Designing a nanobody against dihydroneopterin aldolase

Exposed helices and a neighbouring loop pose a chemical problem: oily, polar and charged groups lie side by side, and a binder must pay for the water it displaces from each. Here that surface belongs to 7,8-dihydroneopterin aldolase from Lentisphaerota, and the binder is a 125-residue nanobody. All structures and binding effects are model predictions, and experiments might disagree.

Target sequence: MDKIFIRNLELRTIIGLYEQERTAKQALIFNLELHGDFSRAGRTDTLDHSVNYREVEEKVIALVESSSFRLLEALAEAVATLCLSFEEVSSVKVMIDKPAAALRADSIALEIERHR

Starting nanobody: EVQLVESGGGLVQPGGSLRLSCAASGFTSDFFYMAWFRQAPGKEREGVSGITNFLGMTYYADSVKGRFTISSDNAKNTVYLQMNSLRPEDTAVYYCARSERVFLYDFDESDFDYWGKGTLVTVSS

Modelled complex:
């Protein structure tokens, strides 16, 4: 499986259970791996059999910035579902860092992997 | 101009079924949440069911789980509520509502920006 990485995408959204988290956006850092077979696009120098990673990024930004999930798990599921809606993506790995959740660590992060 | 239009209400006997439709027009958001609310005579309006567009993530109030099914047809910009095994206590005006936010938890009126005019459902012998 070939991979396209969208690295260190910083987005702000409402996330968390606490009252102050429900009213103010927090920064989250996303790392996405889009998995697929992109060999045909590579051989033909055409986008027809690859994923439009710009469109994926644009839609992920729109989804996350309009969201107000309580749990990182729910947000990650939504992002994974969106990525898999691109038919060229056969599986996706989504990692979300929530720095504000950490006490003495750099961040608390969740990583999930979902398959078509 | 943005608009939500409900249809499909009517009179039905207990145990019967109805399908409500909510047609949306004029909206441009990529991601949004659609919901059905209902208001019975003398009661406050309550959330019934909701769905994220595109993602297919759904919510149901406990009182309707297993009997009602929400779905969407994104090509028609329409959300449906299939109501089965209807009871007299389901009698209400049903409202379609839309939020420009995406969420999964239960919700109330203040979460929604746009509302339809409602369609009456009467469940009676």
């Amino acid at each position: 499986m070939d991979k396209i990485f969208i690295r260190n995408l910083e987005l702000r959204t409402i996330i968390g259970l606490y009252e102050q988290e429900r009213t103010a956006k927090q920064a989250l850092i996303f790392n996405l791996e889009l998995h697929g077979d992109f060999s045909r696009a590579g051989r033909t120098d055409t986008l027809d059999h690859s994923v439009n990673y710009r469109e994926v990024e644009e839609k992920v930004i729109a989804l996350v910035e309009s969201s107000s999930f309580r749990l990182l798990e729910a947000l990650a599921e939504a992002v994974a579902t969106l990525c898999l809606s691109f038919e060229e993506v056969s599986s996706v790995k989504v990692m979300i860092d929530k720095p504000a959740a950490a006490l003495r660590a750099d961040s608390i992060a969740l990583e999930i992997e979902r398959h078509r | 101009e943005v608009q939500l239009v409900e249809s499909g209400g009517g009179l039905v006997q207990p145990g019967g079924s109805l399908r409500l439709s909510c047609a949306a027009s004029g909206f441009t958001s990529d991601f949004f949440y659609m919901a059905w609310f209902r208001q019975a005579p003398g009661k406050e309006r309550e959330g019934v069911s909701g769905i994220t567009n595109f993602l297919g993530m759904t919510y149901y109030a406990d009182s309707v789980k297993g009997r009602f099914t929400i779905s969407s047809d994104n090509a028609k910009n329409t959300v449906y509520l299939q109501m089965n095994s209807l009871r007299p206590e389901d009698t209400a005006v049903y409202y379609c509502a839309r939020s420009e936010r995406v969420f999964l938890y239960d919700f109330d009126e203040s979460d929604f920006d746009y509302w339809g005019k409602g369609t009456l459902v009467t469940v009676s012998s």

Numbering is sequential along each chain, not by an antibody scheme. Every change is made in the binder, whose recognition loops are CDR1, CDR2 and CDR3, and target residues are identified as such. Each variant is built on and compared with the working design, the best so far. Initially that is the starting nanobody, which has no reliable placement on the target.

What happens to binding with M57I + E100K + F103Y + Y105L?

Prediction: It gets weaker. The first change is in CDR2 and the others, including a charge reversal, are in CDR3. Neither design docks convincingly, so the comparison is uncertain and contacts cannot explain it.

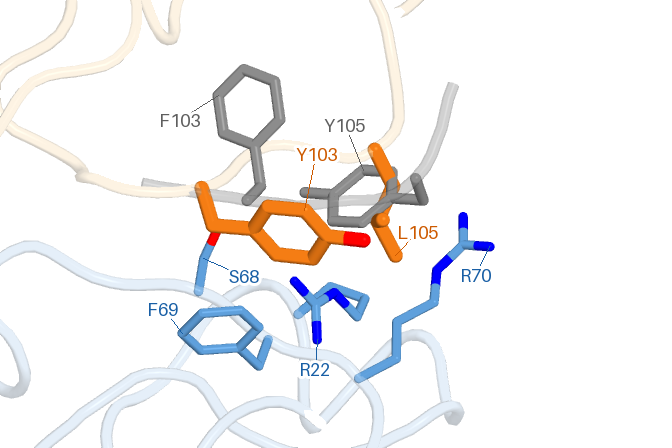
F103Y + Y105L near target Arg22, Ser68, Phe69 and Arg70, with old side chains gray, new ones orange and target residues blue. Only one of the repeated predictions is pictured each time, with dashes for its possible hydrogen bonds; the description keeps to bonds found in a majority of the models.

Does R101L make the association less stable?

Prediction: Yes, it becomes less stable. Leucine removes a positive charge and hydrogen-bond donors from CDR3, but the placement is still unreliable, leaving the result tentative and its cause unknown.

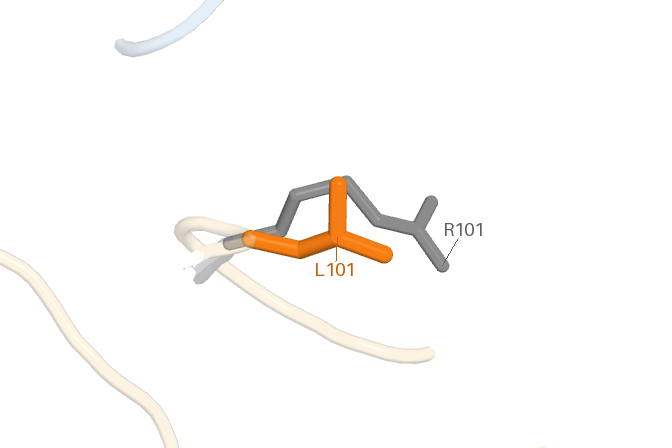
R101L, with the old binder laid onto the new pose and no target residue close enough to draw.

If S29N + S99P + V102I + F103G were made, would binding suffer?

Prediction: No, it would improve, and this becomes the working design. A credible pose appears. In CDR3, Ile102 packs against target Leu63, Ser66 and Ser67, while its backbone hydrogen-bonds to the backbones of target Ser66 and Ser68. Gly103 grazes target Phe69, and Pro99 makes no lasting contact. In CDR1, Asn29 hydrogen-bonds to target Ser66. Rigid proline and flexible glycine may help shape CDR3 for this pairing, though no single change can be credited.

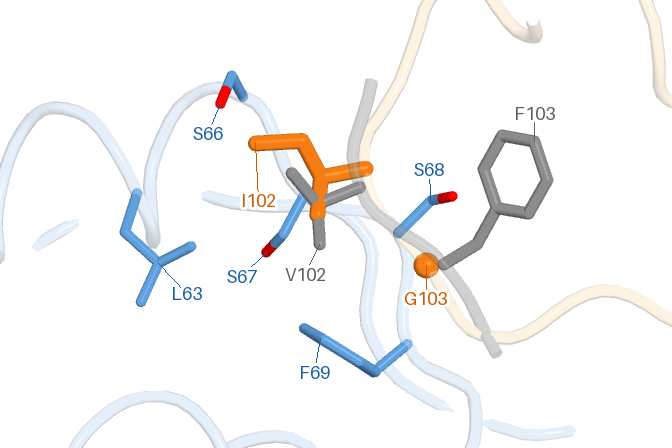
V102I + F103G beside target Leu63, Ser66, Ser67, Ser68 and Phe69.

Should F31V + L104I be considered a gain-of-binding variant?

Prediction: No, it loses binding. Binder Phe31, in CDR1, had rested on target Leu63 and Leu82. Binder Leu104, in CDR3, had packed against target Phe69, with a backbone hydrogen bond to target Arg70. The pose now becomes uncertain. Valine may be too short to span the leucines, but either change could be responsible.

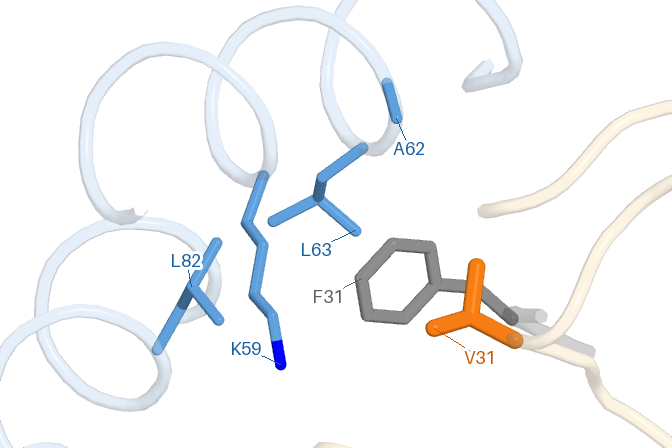
F31V laid onto the earlier pose, near target Lys59, Ala62, Leu63 and Leu82.

Assuming D30E were built, would it beat the working design?

Prediction: Most likely, yes, and it is carried forward. Asp30 in CDR1 had no steady partner, whereas Glu30 forms a salt bridge with target Lys59. One extra methylene apparently brings the negative charge within reach, outweighing the lost contact between binder Phe54 and target Ala78.

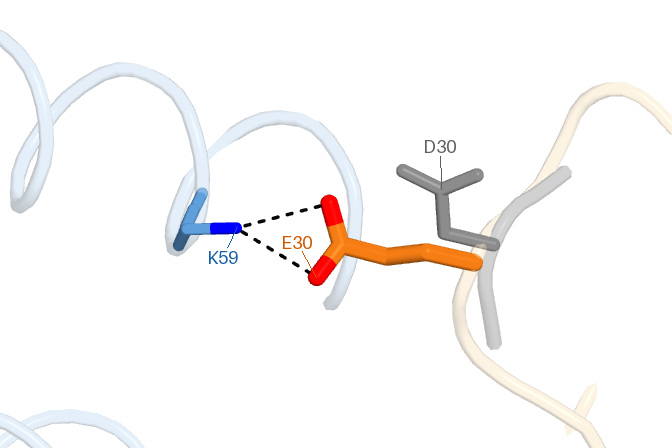
D30E beside target Lys59.

By the best estimate, does T52M + F54M strengthen, weaken or preserve binding?

Prediction: It strengthens binding, and both CDR2 changes join the working design. Thr52 had no steady contact, but the longer, nonpolar Met52 reaches target Phe69. Met54 only brushes target Lys59, giving up the old ring's packing on target Leu63 and Phe69. Binder Phe31 gains target Lys59, binder Leu55 trades target Glu77 for Leu82, and binder Asn29 loses its hydrogen bond. The benefit may come from this wider repacking, and the two changes cannot be separated.

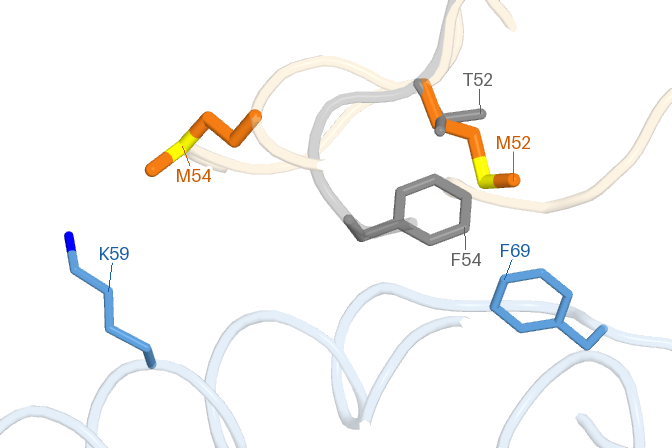
T52M + F54M near target Lys59 and Phe69, with the old binder laid onto the new pose.

What happens to binding with F31R + L55A + L104R + Y105I?

Prediction: It gets much weaker. The pose shifts, and Arg31 leaves the phenylalanine's patch for target Thr81, Leu84 and Ser85, close to the like charge of target Arg116. Ala55 barely reaches the helix that leucine covered. Arg104 meets target Ala62, and Ile105 exchanges tyrosine's hydrogen bond to target Ser68 for a backbone bond to target Ser66. The salt bridge and the packing of binder Met52 also go. Losing two hydrophobic side chains from the helices plausibly unseats the binder.

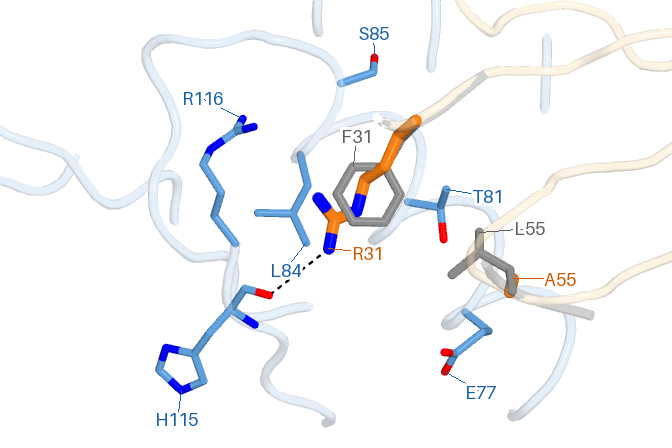
F31R + L55A near target Glu77, Thr81, Leu84, Ser85 and Arg116, with the old binder laid onto the new pose.

Does F31L make the association less stable?

Prediction: Yes, far less stable. Binder Phe31 covers target Lys59, Ala62, Leu63 and Leu82, whereas leucine retains only Leu63. A new salt bridge from binder Asp106 to target Arg70 does not compensate. Hydrophobicity alone seems insufficient here, since the broad ring can bridge two helices.

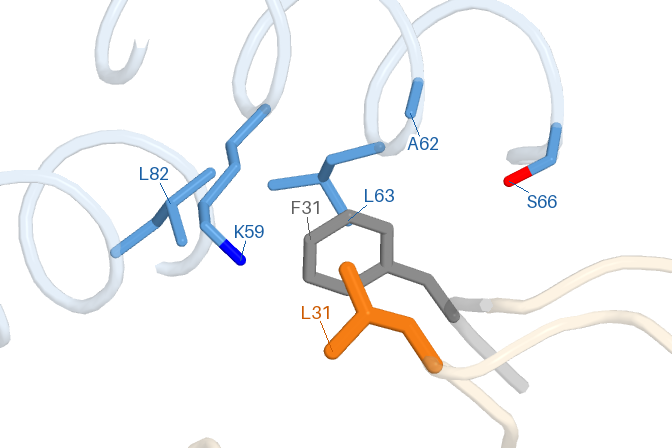
F31L among target Lys59, Ala62, Leu63, Ser66 and Leu82.

If L55D were made, would binding suffer?

Prediction: Yes, severely. Leu55 in CDR2 lies against target Ala78, Thr81 and Leu82, and aspartate keeps only Thr81. A carboxylate is probably costly to strip of water on this largely nonpolar surface, even though binder Met54 picks up packing on target Leu63, Ala78 and Thr81.

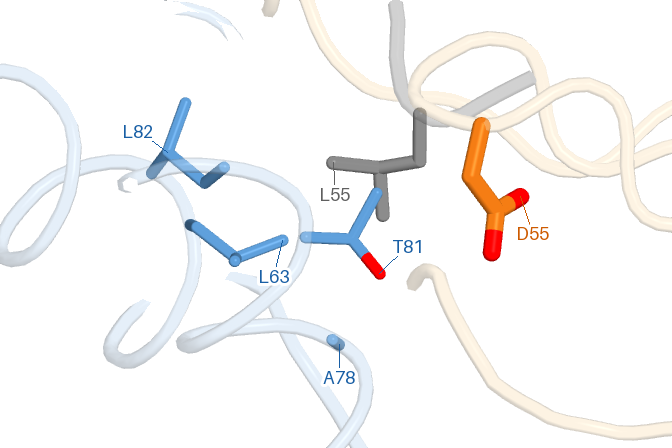
L55D near target Leu63, Ala78, Thr81 and Leu82.

Should E30D + M57Y + R101A + I102L be considered a gain-of-binding variant?

Prediction: No, it loses a great deal of binding. Asp30 gives up the salt bridge. Binder Arg101 had stretched across target Ile14 and Ser66 to Ser68, hydrogen-bonding to the backbone of target Glu65 and Ser67, but alanine touches only Ser67. Tyr57 gains a hydrogen bond to target Thr81, and Leu102 keeps the backbone pairing while adding target Phe69. The two shortened side chains are the likelier causes.

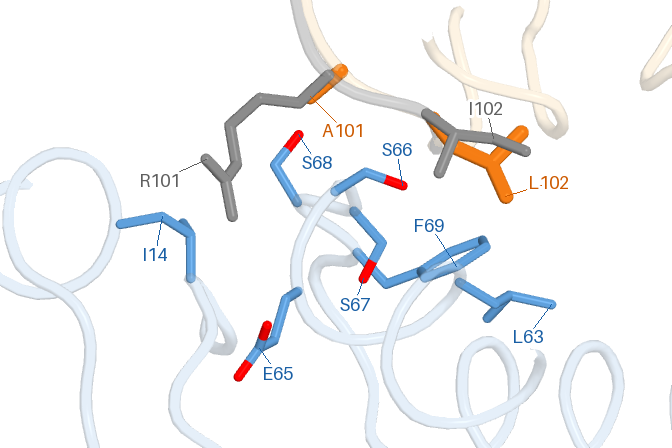
R101A + I102L beside target Ile14, Leu63 and Glu65 to Phe69.

Assuming E30W were built, would it beat the working design?

Prediction: Probably not; it would fall short. Tryptophan still packs against target Lys59 but cannot form the salt bridge. Together with the aspartate result, this suggests that binder position 30 needs both reach and negative charge.

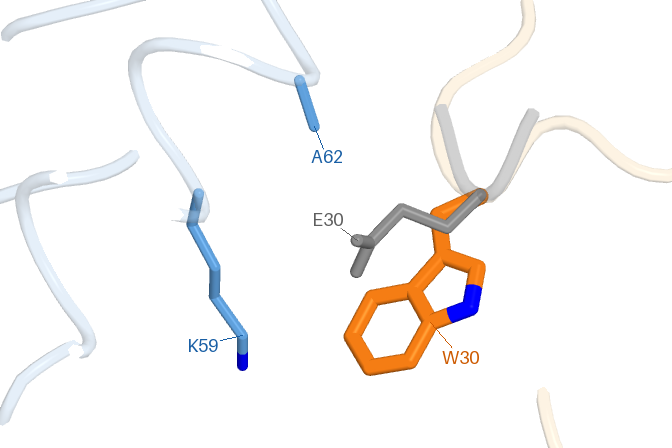
E30W beside target Lys59 and Ala62.

By the best estimate, does M54Q + M57R strengthen, weaken or preserve binding?

Prediction: It roughly preserves binding, and the working design stays unchanged. Both CDR2 methionines touched the target only lightly. Gln54 makes no steady contact, while Arg57 hydrogen-bonds to target Thr81. Binder Leu104 gains a backbone bond to target Arg70, and binder Leu55 loses target Ala78. These peripheral positions appear to tolerate polar groups, although gains and losses may be cancelling.

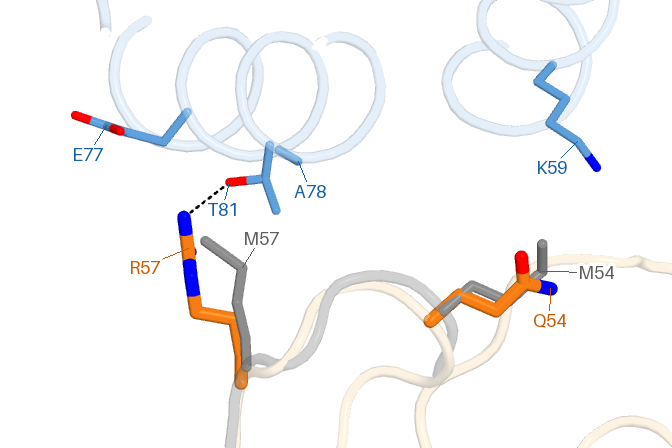
M54Q + M57R near target Lys59, Glu77, Ala78 and Thr81.

What happens to binding with L55V + R101L?

Prediction: It gets much weaker. The shorter Val55 keeps target Thr81 but misses Ala78 and Leu82. Leu101 still lies along the target's serines, but loses target Ile14 and arginine's hydrogen bonds. Removing the positive charge near target Lys25 and regaining binder Asn29's hydrogen bond apparently cannot offset these combined losses.

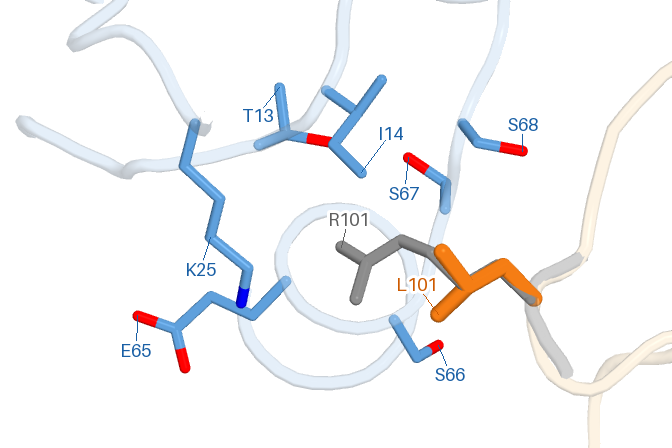
R101L near target Thr13, Ile14, Lys25 and Glu65 to Ser68.

Does F31N make the association less stable?

Prediction: Yes, far less stable. Small, polar asparagine merely skims target Ala62 and Leu63, although binder Asn29 again bonds to target Ser66. As with leucine, the likely cost is leaving much of the ring's nonpolar patch uncovered.

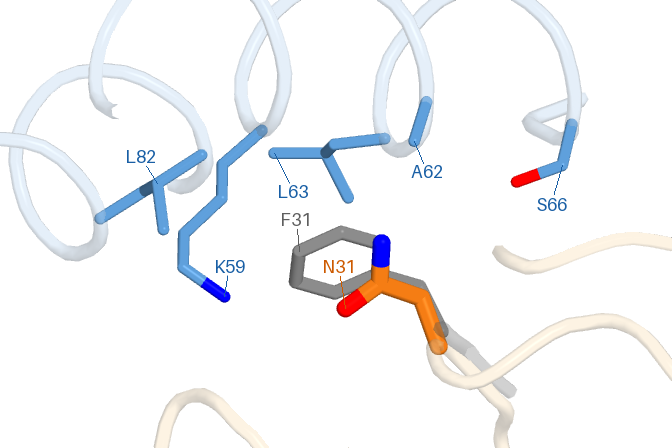
F31N among target Lys59, Ala62, Leu63, Ser66 and Leu82.

If G103L were made, would binding suffer?

Prediction: Yes, badly. Where glycine just grazed target Phe69, leucine packs against target Ser68, and its CDR3 neighbours rearrange. Binder Ile102 trades target Leu63 for Phe69, and binder Tyr105 loses its hydrogen bond to target Ser68. New hydrogen bonds from binder Arg101 and Ile102 do not compensate. Glycine's small size or backbone freedom probably lets this loop sit properly.

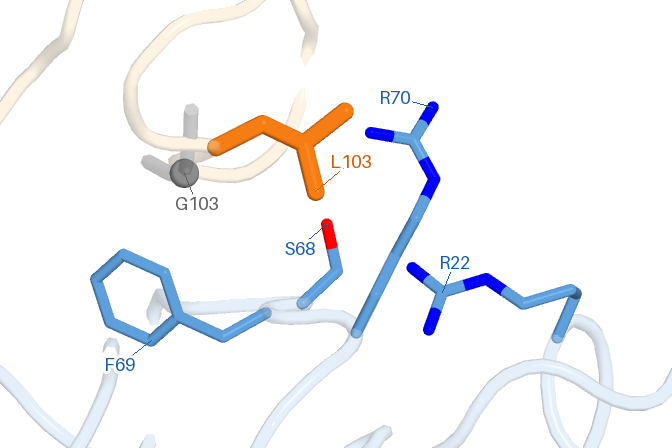
G103L near target Arg22, Ser68, Phe69 and Arg70.

Should R101L + I102Y + G103E + Y105E be considered a gain-of-binding variant?

Prediction: No, it loses binding by a wide margin. Leu101 lacks arginine's hydrogen bonds and its contact with target Ile14. Tyr102 retains the backbone pairing and adds target Phe69. Glu103 hydrogen-bonds to target Ser68, while Glu105 loses tyrosine's bond to that residue. Replacing the arginine and glycine may matter most, but this variant isolates neither.

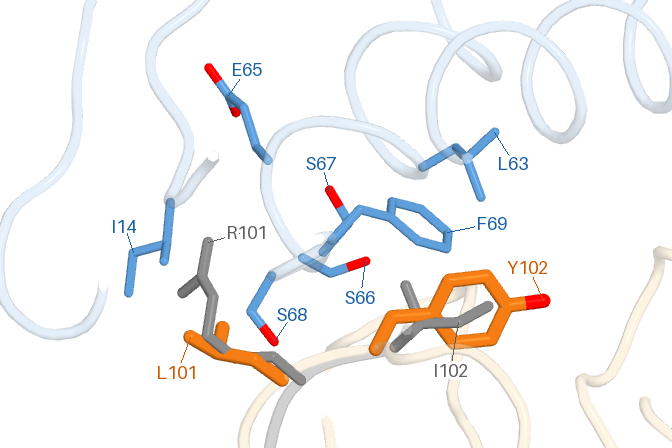
R101L + I102Y beside target Ile14, Leu63 and Glu65 to Phe69.

Assuming F31L + L55F were built, would it beat the working design?

Prediction: Probably not; it would fall far short. Binder Phe31 and Leu55 both pack on target Leu82, yet swapping their side chains leaves no dependable pose. Ring placement evidently matters, though F31L is already damaging alone and the effect of L55F remains unknown.

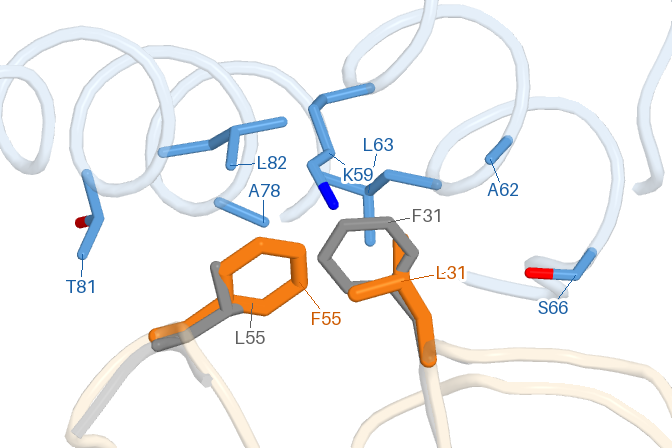
F31L + L55F laid onto the earlier pose, near target Lys59, Ala62, Leu63, Ala78, Thr81 and Leu82.

By the best estimate, does N29G + R101Q + I102N + Y105L strengthen, weaken or preserve binding?

Prediction: It weakens binding greatly. Gly29 loses a faint contact, Gln101 only brushes arginine's former site, and Leu105 loses the bond to target Ser68. Asn102 keeps the backbone pairing and adds hydrogen bonds, but no longer packs on target Leu63. Binder Met52 also leaves target Phe69. Salt bridges from binder Asp106 and Asp111 to target Arg70 appear, suggesting that added polar contacts cannot replace the lost fit.

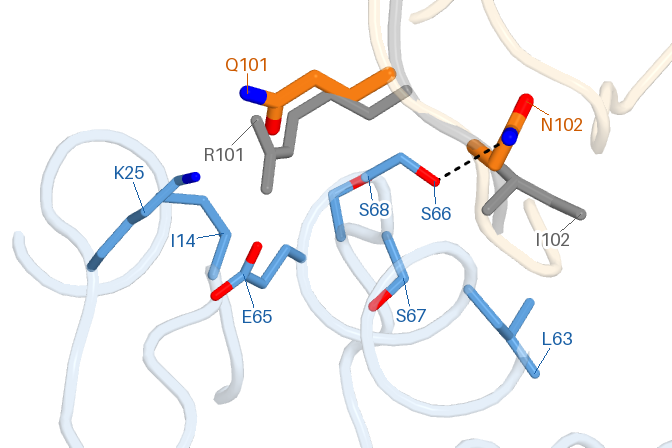
R101Q + I102N near target Ile14, Lys25, Leu63 and Glu65 to Ser68.

The best design overall carries S29N + D30E + T52M + F54M + S99P + V102I + F103G. It has a confidently modelled interface and is predicted to bind far better than the start.

Final sequence: EVQLVESGGGLVQPGGSLRLSCAASGFTNEFFYMAWFRQAPGKEREGVSGIMNMLGMTYYADSVKGRFTISSDNAKNTVYLQMNSLRPEDTAVYYCARPERIGLYDFDESDFDYWGKGTLVTVSS

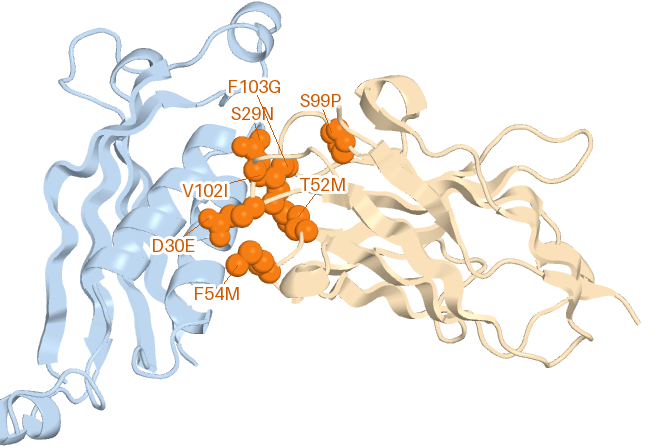
The final complex, with the target pale blue, the binder pale orange and side chains that differ from the start as orange spheres.

On this target, the predictions favor a binder that covers the nonpolar helical patch and pairs with the adjacent loop. Single changes give the firmest guidance: an aromatic ring at binder position 31 over target Leu63 and Leu82, a nonpolar leucine at 55 against target Ala78, Thr81 and Leu82, a glutamate at 30 reaching target Lys59, and glycine at 103.

Less directly, they favor Arg101 hydrogen-bonding to the target's backbone, a hydrophobic residue at 102 that meets target Leu63 while pairing with the serine loop, Met52 on target Phe69, and Tyr105 bonding to target Ser68. Binder positions 54 and 57 look more permissive. The predictions argue against shrinking the side chains at 31, 55 or 101, putting charge on the nonpolar patch, adding bulk at 103, and sacrificing close packing for extra salt bridges to target Arg70.